# Fitting a helical minibinder to a muconolactone isomerase domain

How does a protein grip a surface that is greasy in the middle and polar at the rim? The target, a bacterial muconolactone isomerase domain-containing protein, presents a helix and neighbouring strands where aliphatic and aromatic side chains lie among charged ones. A partner must cover the hydrocarbon without stranding polar groups away from water.

Target sequence: MIAIGHLTESGLSPTDRHSVMLQEVPATLKLYLDGKIDQWFAKPDQTGVIFILNVTDVEEAKNLLEALPLGIAGMMEFDLIPVGPLSPLRMLIS

Starting binder, 77 residues in three helices: MSAYEFYMMFMSAQSFDELIEAAEKMLAYLYEELKEIEKNSKGESDEARAEIEAIRKLIKEIIELIKELRERKRRAQ

Co-folded model of the target and the binder:
């Protein structure tokens, strides 16, 4: 699953996000070490992140991301994109 | 270095070595932050005590994560 994270209006304020961002680091790293996040990327414009999740259930992914400090504070929101094999692979099987 | 810059440093890391380096830099930053709060308020306000406790919790979490990262690095070699 692909999770595209963007900072909300409150998350774009550096003063408001400082303490929450410090808490975000160990929480996100725990998801990585627990195997929930397979890969992660920072957007170069500093507006958010992109995660490749080892989670197939959308509701589980949403719960994990909303439990992160930035999610609890309403400072980051994620667009969840379920992904699978390319469509040609399914045509080859059928 | 701002908190956002630490977060982006972790998200840009491509190895356990880079993750450990970022975590050690963040740990050093948190110890300096703790020292500044204690100097300025001597930890006497409810807000200062809450901030000190939150920073100490973060320090403890990062120390444990550095241990895990070093173990993962060792197994990957």
């Amino acid at each position: 699953m692909i999770a595209i994270g963007h900072l909300t209006e409150s998350g774009l304020s550096p003063t408001d996000r400082h303490s929450v961002m410090l808490q975000e680091v160990p929480a996100t790293l725990k998801l990585y070490l627990d195997g929930k996040i397979d890969q992660w990327f920072a957007k170069p414009d500093q507006t958010g992140v992109i995660f490749i999740l080892n989670v197939t259930d959308v509701e589980e992914a949403k719960n994990l991301l909303e439990a992160l400090p930035l999610g609890i504070a309403g400072m980051m929101e994620f667009d969840l994109i379920p992904v699978g094999p390319l469509s040609p692979l399914r045509m080859l099987i059928s | 270095m701002s908190a956002y810059e630490f977060y982006m440093m972790f998200m840009s890391a491509q190895s356990f070595d880079e993750l450990i380096e970022a975590a050690e830099k963040m740990l050093a930053y948190l110890y300096e932050e703790l020292k500044e709060i204690e100097k300025n308020s001597k930890g006497e306000s409810d807000e200062a005590r809450a901030e000190i406790e939150a920073i100490r919790k973060l320090i403890k979490e990062i120390i444990e994560l550095i241990k895990e990262l070093r173990e993962r690095k060792r197994r990957a070699q």

All structures and binding effects here are model predictions, and experiments could show otherwise. Each mutant is built from and compared with the baseline, the best design so far. Substitutions always refer to the binder.

## p.Phe6Met/p.Tyr7Arg/p.Leu58Phe

In helix 1, binder Phe6 has no steady contact, while Tyr7 lies against target Met21, Glu24, Val25 and Val49. Leu58, in helix 3, meets target Leu22, Gln23 and Pro26. With these three substitutions, predicted affinity falls.

Arg7 forms a salt bridge with target Glu24 but loses Val49, Phe58 keeps only Gln23, and Met6 grazes Leu22. The new charge pair apparently cannot repay the lost packing.

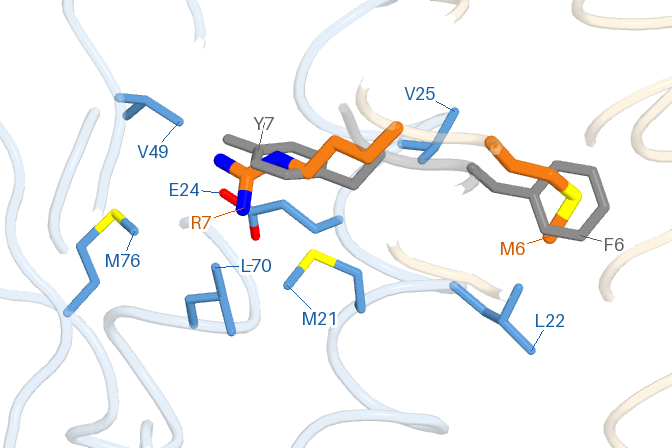
Substitutions p.Tyr7Arg and p.Phe6Met near target Met21, Glu24 and Val25, with old side chains gray, new ones orange and target residues blue. Here and below, any dashes link polar atoms that lie close in one sampled model; some don't hold up in repeat predictions, and the text doesn't count them.

## p.Ala3Glu/p.Leu30Phe/p.Leu58Phe

Binder Ala3 touches target His18 and Leu22, Leu30 in helix 2 skims Leu22, and Leu58 covers Leu22, Gln23 and Pro26. This mutant gives a predicted loss of affinity.

Glu3 hydrogen-bonds to target His18, and both phenylalanines reach Leu22. However, binder Met26 loses Leu22, and Tyr4 and Met11 also give up contacts. Larger side chains may be displacing their neighbours.

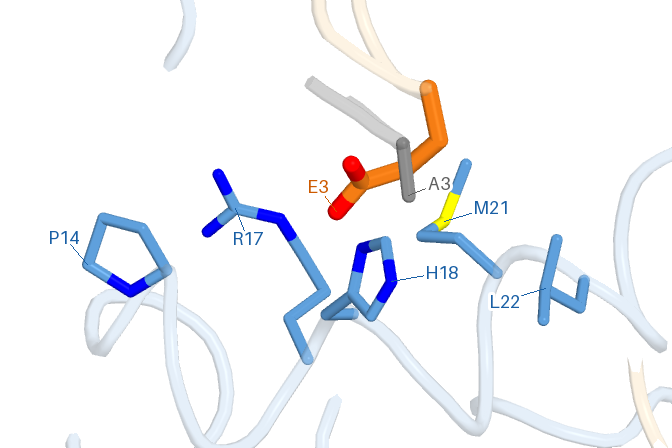
Substitution p.Ala3Glu beside target His18, Met21 and Leu22.

## p.Ala3Pro/p.Met11Leu/p.Ile62Leu

Binder Ala3 sits on target His18 and Leu22, Met11 reaches Thr28 and strand residues Trp40, Ala42, Val49 and Phe51, and Ile62 has no steady partner. The mutant is predicted to bind about as strongly as the baseline, which stays.

Pro3 adds target Met21, Leu11 retains Trp40, Ala42 and Val49, and Leu62 remains uninvolved. Proline is often tolerated in a helix's first turn, and leucine preserves methionine's nonpolar character.

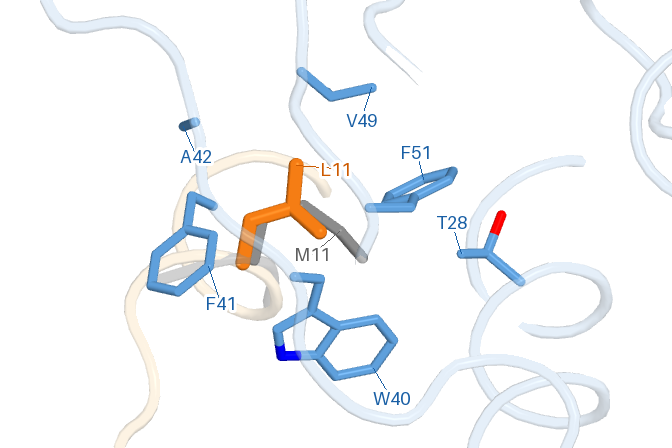
Substitution p.Met11Leu facing target Trp40, Ala42, Val49 and Phe51.

## p.Tyr4His/p.Leu69Arg

Binder Tyr4 rests on target Arg17, Met21 and Gln46, hydrogen-bonding to the Gln46 backbone. Leu69, in helix 3, brushes target Leu29 and Leu33. In silico, affinity declines sharply.

The mutant cannot be placed reliably on the target, so there are no contacts to interpret. Both substitutions bring polarity toward nonpolar groups, and either could be responsible.

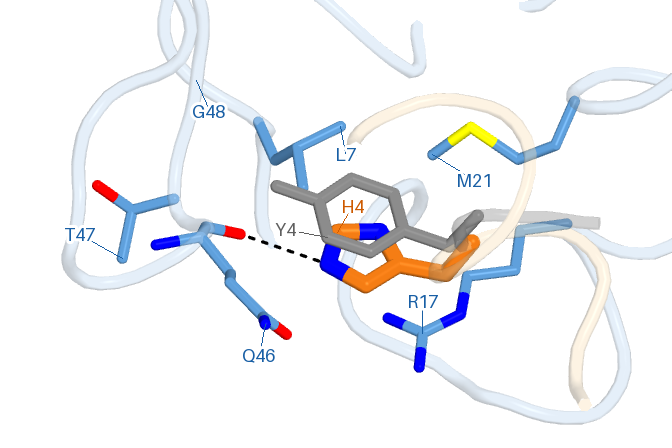
Substitution p.Tyr4His with target Arg17, Met21 and Gln46.

## p.Tyr7His/p.Ser12Phe/p.Arg72Ile

Binder Tyr7 spans target Met21, Glu24, Val25 and Val49, and Ser12 grazes Ala42. Arg72, in helix 3, lies against target Leu33 and hydrogen-bonds to its backbone. When all three are replaced, the modelled complex is weaker.

His7 reaches only target Met21 and Val25, Phe12 finds no steady partner, and Ile72 cannot donate the hydrogen bond. Binder Tyr4 also loses contacts, so the damage may have several sources.

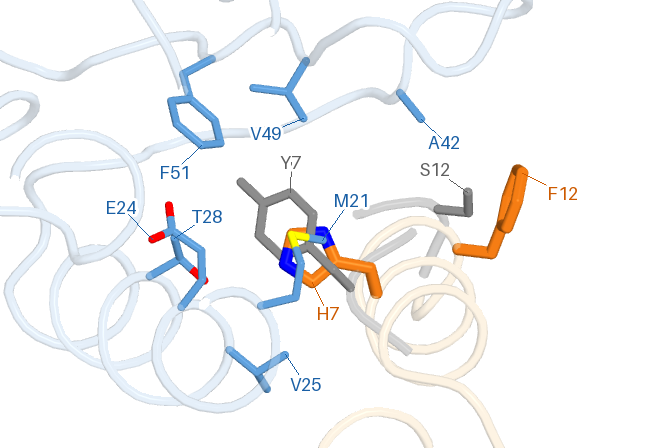
Substitutions p.Tyr7His and p.Ser12Phe near target Met21, Val25 and Ala42.

## p.Met11Leu/p.Ala54Leu/p.Leu58Val

Binder Met11 sits on the target's strands, Ala54 in helix 3 has no steady contact, and Leu58 meets target Leu22, Gln23 and Pro26. Together, the substitutions strengthen predicted binding, and this mutant becomes the baseline.

Leu11 contacts target Trp40, Phe41, Ala42 and Val49, Leu54 reaches Ser19 and Gln23, and Val58 keeps leucine's partners. Binder Leu30 settles onto target Leu22 and Glu33 hydrogen-bonds to His18, although binder Glu61 loses its salt bridge to Lys30. The smaller valine may let the helices seat better.

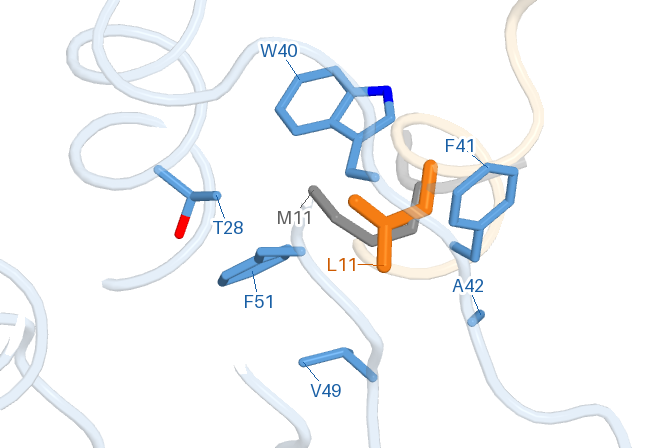
Substitution p.Met11Leu against target Trp40, Phe41, Ala42 and Val49.

## p.Arg72Pro

Binder Arg72 engages both the side chain and backbone of target Leu33. With proline here, predicted affinity drops.

Pro72 makes no steady contact, and binder Glu68 also leaves target Leu33. Proline removes the hydrogen-bond donor and probably distorts this end of helix 3.

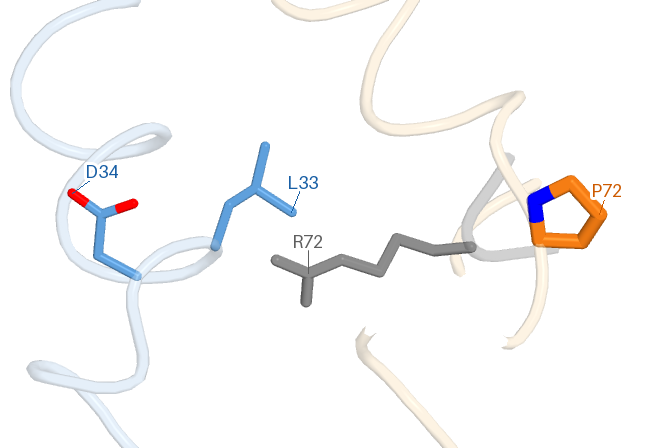
Substitution p.Arg72Pro near target Leu33 and Asp34.

## p.Glu33Ile/p.Arg72Gln

Binder Glu33, in helix 2, hydrogen-bonds to target His18, and Arg72 to the backbone of target Leu33. The prediction for this pair is parity, and the baseline stands.

Ile33 loses the histidine bond, which therefore seems dispensable. Gln72 preserves the backbone bond, suggesting that position 72 needs a donor more than a positive charge.

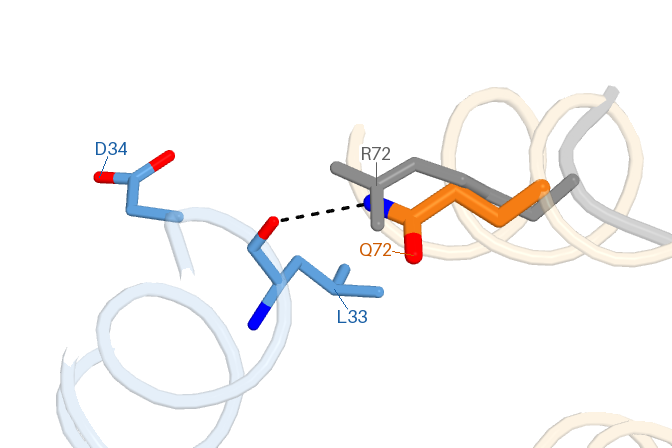
Substitution p.Arg72Gln near target Leu33 and Asp34.

## p.Phe16Tyr

Binder Phe16, in helix 2, only skims target Leu33. The mutant is expected to bind about as well as the baseline and is not kept.

Tyr16 has no steady contact, so its added hydroxyl probably has little to influence.

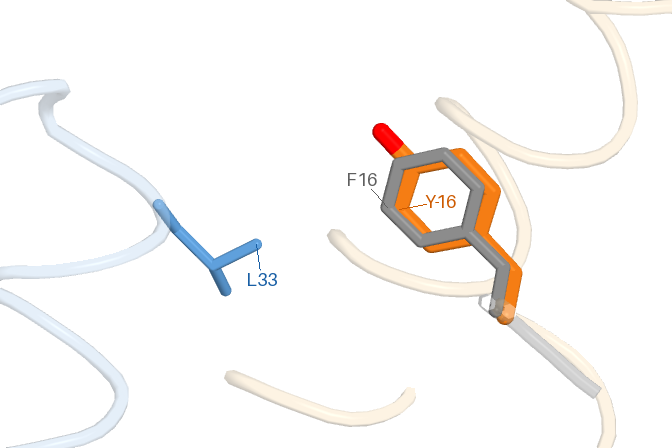
Substitution p.Phe16Tyr near target Leu33.

## p.Glu68Gln/p.Leu69Ile

Binder Glu68 and Leu69 both rest on target Leu33, with Glu68 close to the similarly charged Asp34. Computed affinity is on par with the baseline, which is retained.

Gln68 removes the like-charge pairing but now only grazes target Leu33, while Ile69 maintains its packing. Any repulsion at this edge may be mild, perhaps screened by water.

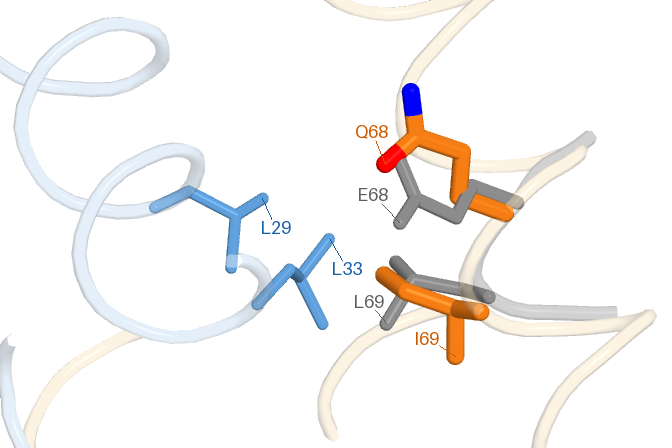
Substitutions p.Leu69Ile and p.Glu68Gln beside target Leu29 and Leu33.

## p.Leu65Ala

Binder Leu65, in helix 3, covers target Pro26, Leu29 and Lys30. When it is trimmed to alanine, the modelled complex is about as tight, and leucine stays.

Ala65 merely brushes target Leu29 and Leu33, and binder Glu68 is no longer near Asp34. The contacts do not clearly explain this tolerance, a reminder that touching the target need not mean contributing much.

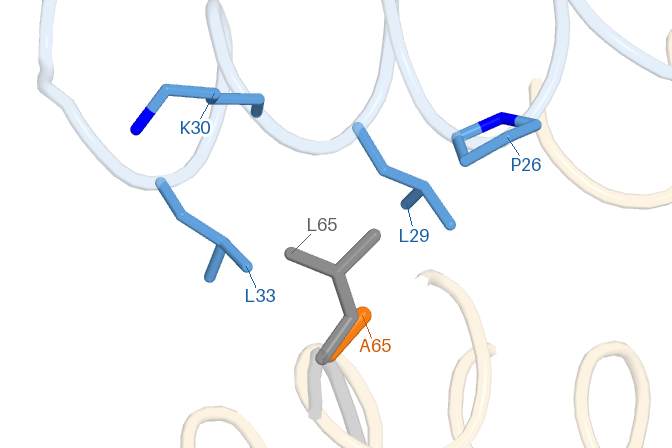
Substitution p.Leu65Ala opposite target Pro26, Leu29 and Lys30.

## p.Val58Ser

Binder Val58 nestles against target Leu22, Gln23 and Pro26. Serine here weakens predicted binding.

Ser58 hydrogen-bonds to the backbone of target Leu22 but gives up the packing, while binder Phe10 loses Leu29 and Leu30 loses Leu22. A hydroxyl seems a poor exchange for hydrocarbon that fills this space.

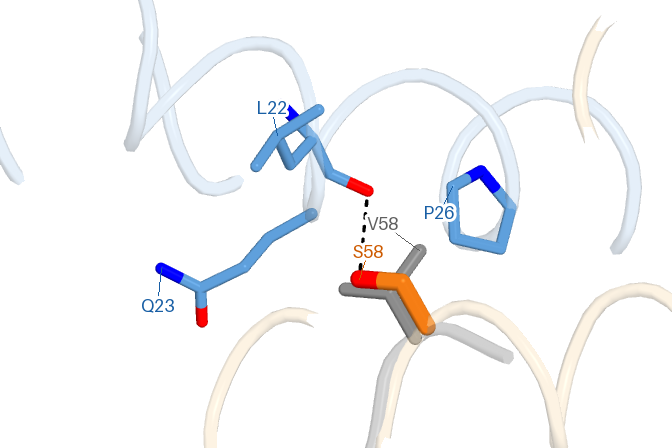
Substitution p.Val58Ser against target Leu22, Gln23 and Pro26.

## p.Ile55Asn

Binder Ile55, in helix 3, makes only glancing contact with target Leu22. With asparagine, predicted affinity holds steady, and the baseline is unchanged.

Asn55 touches that leucine just as lightly. The position is probably too peripheral for polarity to matter.

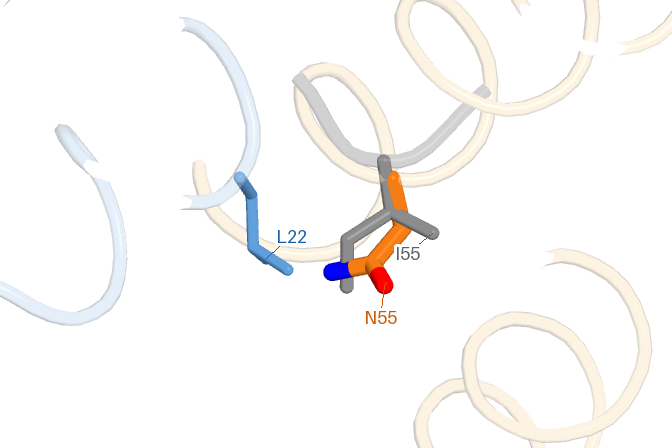
Substitution p.Ile55Asn near target Leu22.

## p.Leu11Met/p.Leu54Ala

Binder Leu11 lies on target Trp40, Phe41, Ala42 and Val49, and Leu54 on Ser19 and Gln23. Restoring both starting residues gives predicted parity, so the leucines remain.

Met11 adds target Phe51, while Ala54 loses contact. This mutant differs from the starting binder only by p.Leu58Val, which points to valine as the main source of the earlier gain.

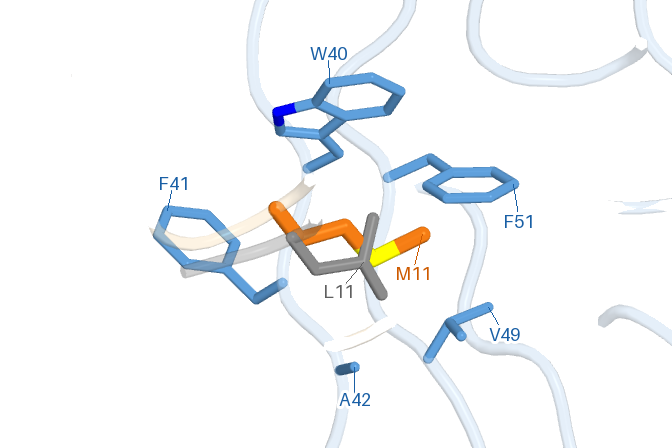
Substitution p.Leu11Met facing target Trp40, Val49 and Phe51.

## p.Tyr4Met/p.Met8Trp

Binder Tyr4 now contacts target Leu7, Arg17, Met21 and Gln46, whereas Met8, a helical turn away, just grazes Ala42 and Gln46. The mutant is predicted to bind more strongly and becomes the baseline.

Met4 keeps target Arg17 and Met21, and Trp8 spreads across Leu7, Ala42, Gln46, Gly48 and Val49. Glycine's lack of a side chain plausibly leaves room for the broad indole ring. Flexible Met4 may help accommodate it, though neither substitution is tested alone.

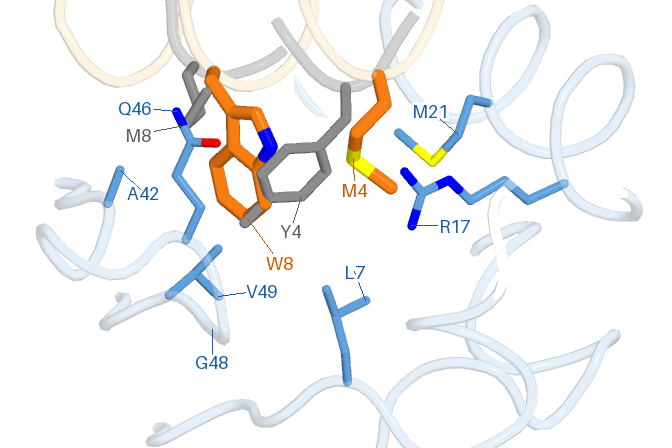
Substitutions p.Tyr4Met and p.Met8Trp among target Leu7, Met21, Ala42, Gly48 and Val49.

## p.Gln14Arg

Binder Gln14, in the loop after helix 1, has no steady target contact. In silico, the arginine mutant's affinity improves, and it becomes the baseline.

Arg14 hydrogen-bonds to the backbone of target Trp40, and binder Leu19 gains contact with Tyr32. The longer side chain probably reaches a carbonyl that glutamine cannot, adding a bond without sacrificing packing.

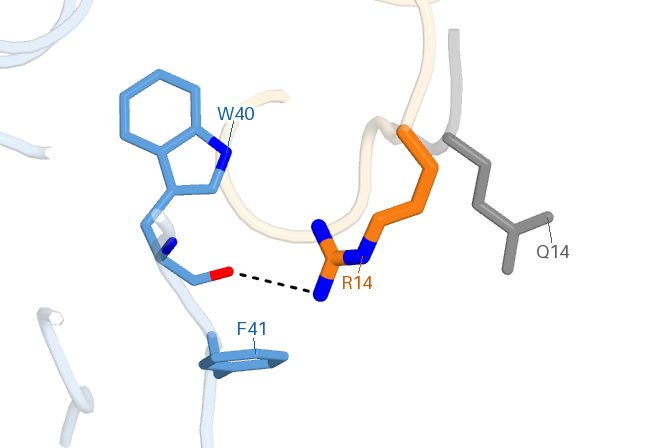
Substitution p.Gln14Arg beside target Trp40 and Phe41.

## p.Ile55Pro

Binder Ile55 still only brushes target Leu22. When proline is introduced, the predicted complex is essentially no tighter or weaker, and isoleucine stays.

Pro55 has no steady contact, but binder Leu54 picks up target Leu22. As with asparagine, the interface seems to depend little on this side chain.

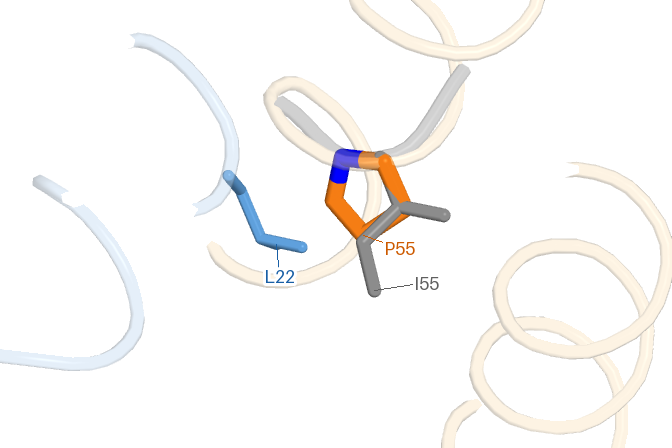
Substitution p.Ile55Pro near target Leu22.

## p.Trp8Arg/p.Glu68Leu

Binder Trp8 covers target Leu7, Ala42, Gln46, Gly48 and Val49, while Glu68 rests on Leu33. These substitutions weaken predicted binding, so the baseline stands.

Arg8 retains only target Gln46 and brings a positive charge close to Arg17. Leu68 still meets Leu33, making position 8 the likelier cause.

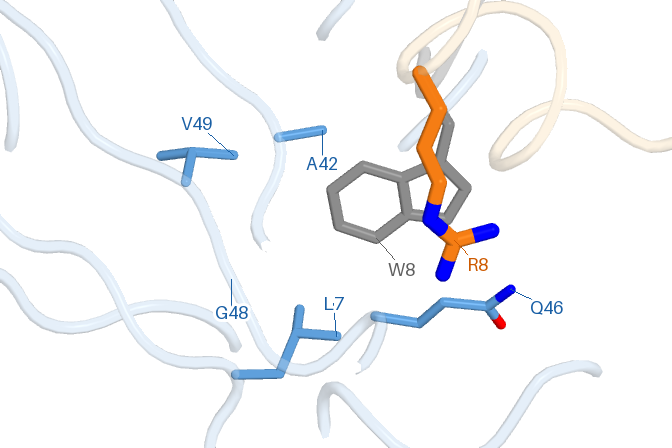
Substitution p.Trp8Arg with target Leu7, Ala42, Gln46 and Val49.

## What this target wants from a binder

The best design carries p.Tyr4Met/p.Met8Trp/p.Met11Leu/p.Gln14Arg/p.Ala54Leu/p.Leu58Val. It is predicted to bind far better than the starting binder, with a confidently modelled interface.

Final sequence: MSAMEFYWMFLSARSFDELIEAAEKMLAYLYEELKEIEKNSKGESDEARAEIELIRKVIKEIIELIKELRERKRRAQ

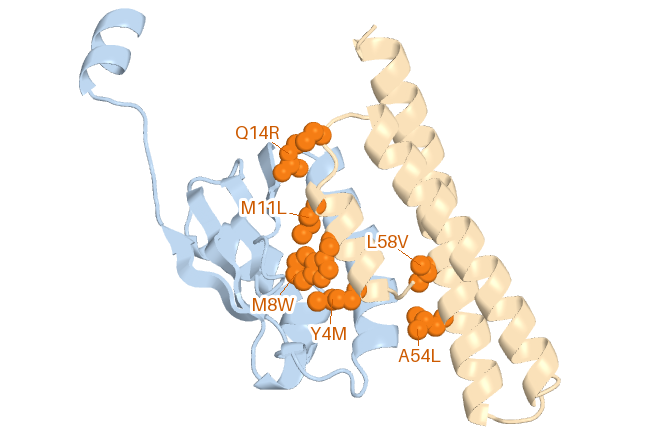
The whole final complex, with the target pale blue, the binder pale orange and side chains that differ from the start as orange spheres.

The predictions favor a nonpolar core supplied largely by binder helix 1. Tyr7 bridges target Met21, Val25 and Val49, Trp8 covers the strand surface around Ala42 and Gly48 with Met4 alongside, and either leucine or methionine serves at position 11. Binder Phe10, Leu19, Met26 and Leu30 extend the packing, though their individual contributions are untested. Against target Leu22, position 58 does best with compact, hydrophobic valine.

At the rim, the predictions favor donors that reach the target's backbone: Arg14 for Trp40, and arginine or glutamine at position 72 for Leu33. Binder positions 16, 33, 54, 55 and 65 appear forgiving.

They disfavor serine at 58 and proline at 72. On evidence from combined substitutions only, they also discourage phenylalanine at 58, arginine or histidine at 7, arginine at 8 and especially the p.Tyr4His/p.Leu69Arg pair. On this surface, a new polar bond appears most useful when it leaves the hydrophobic packing intact.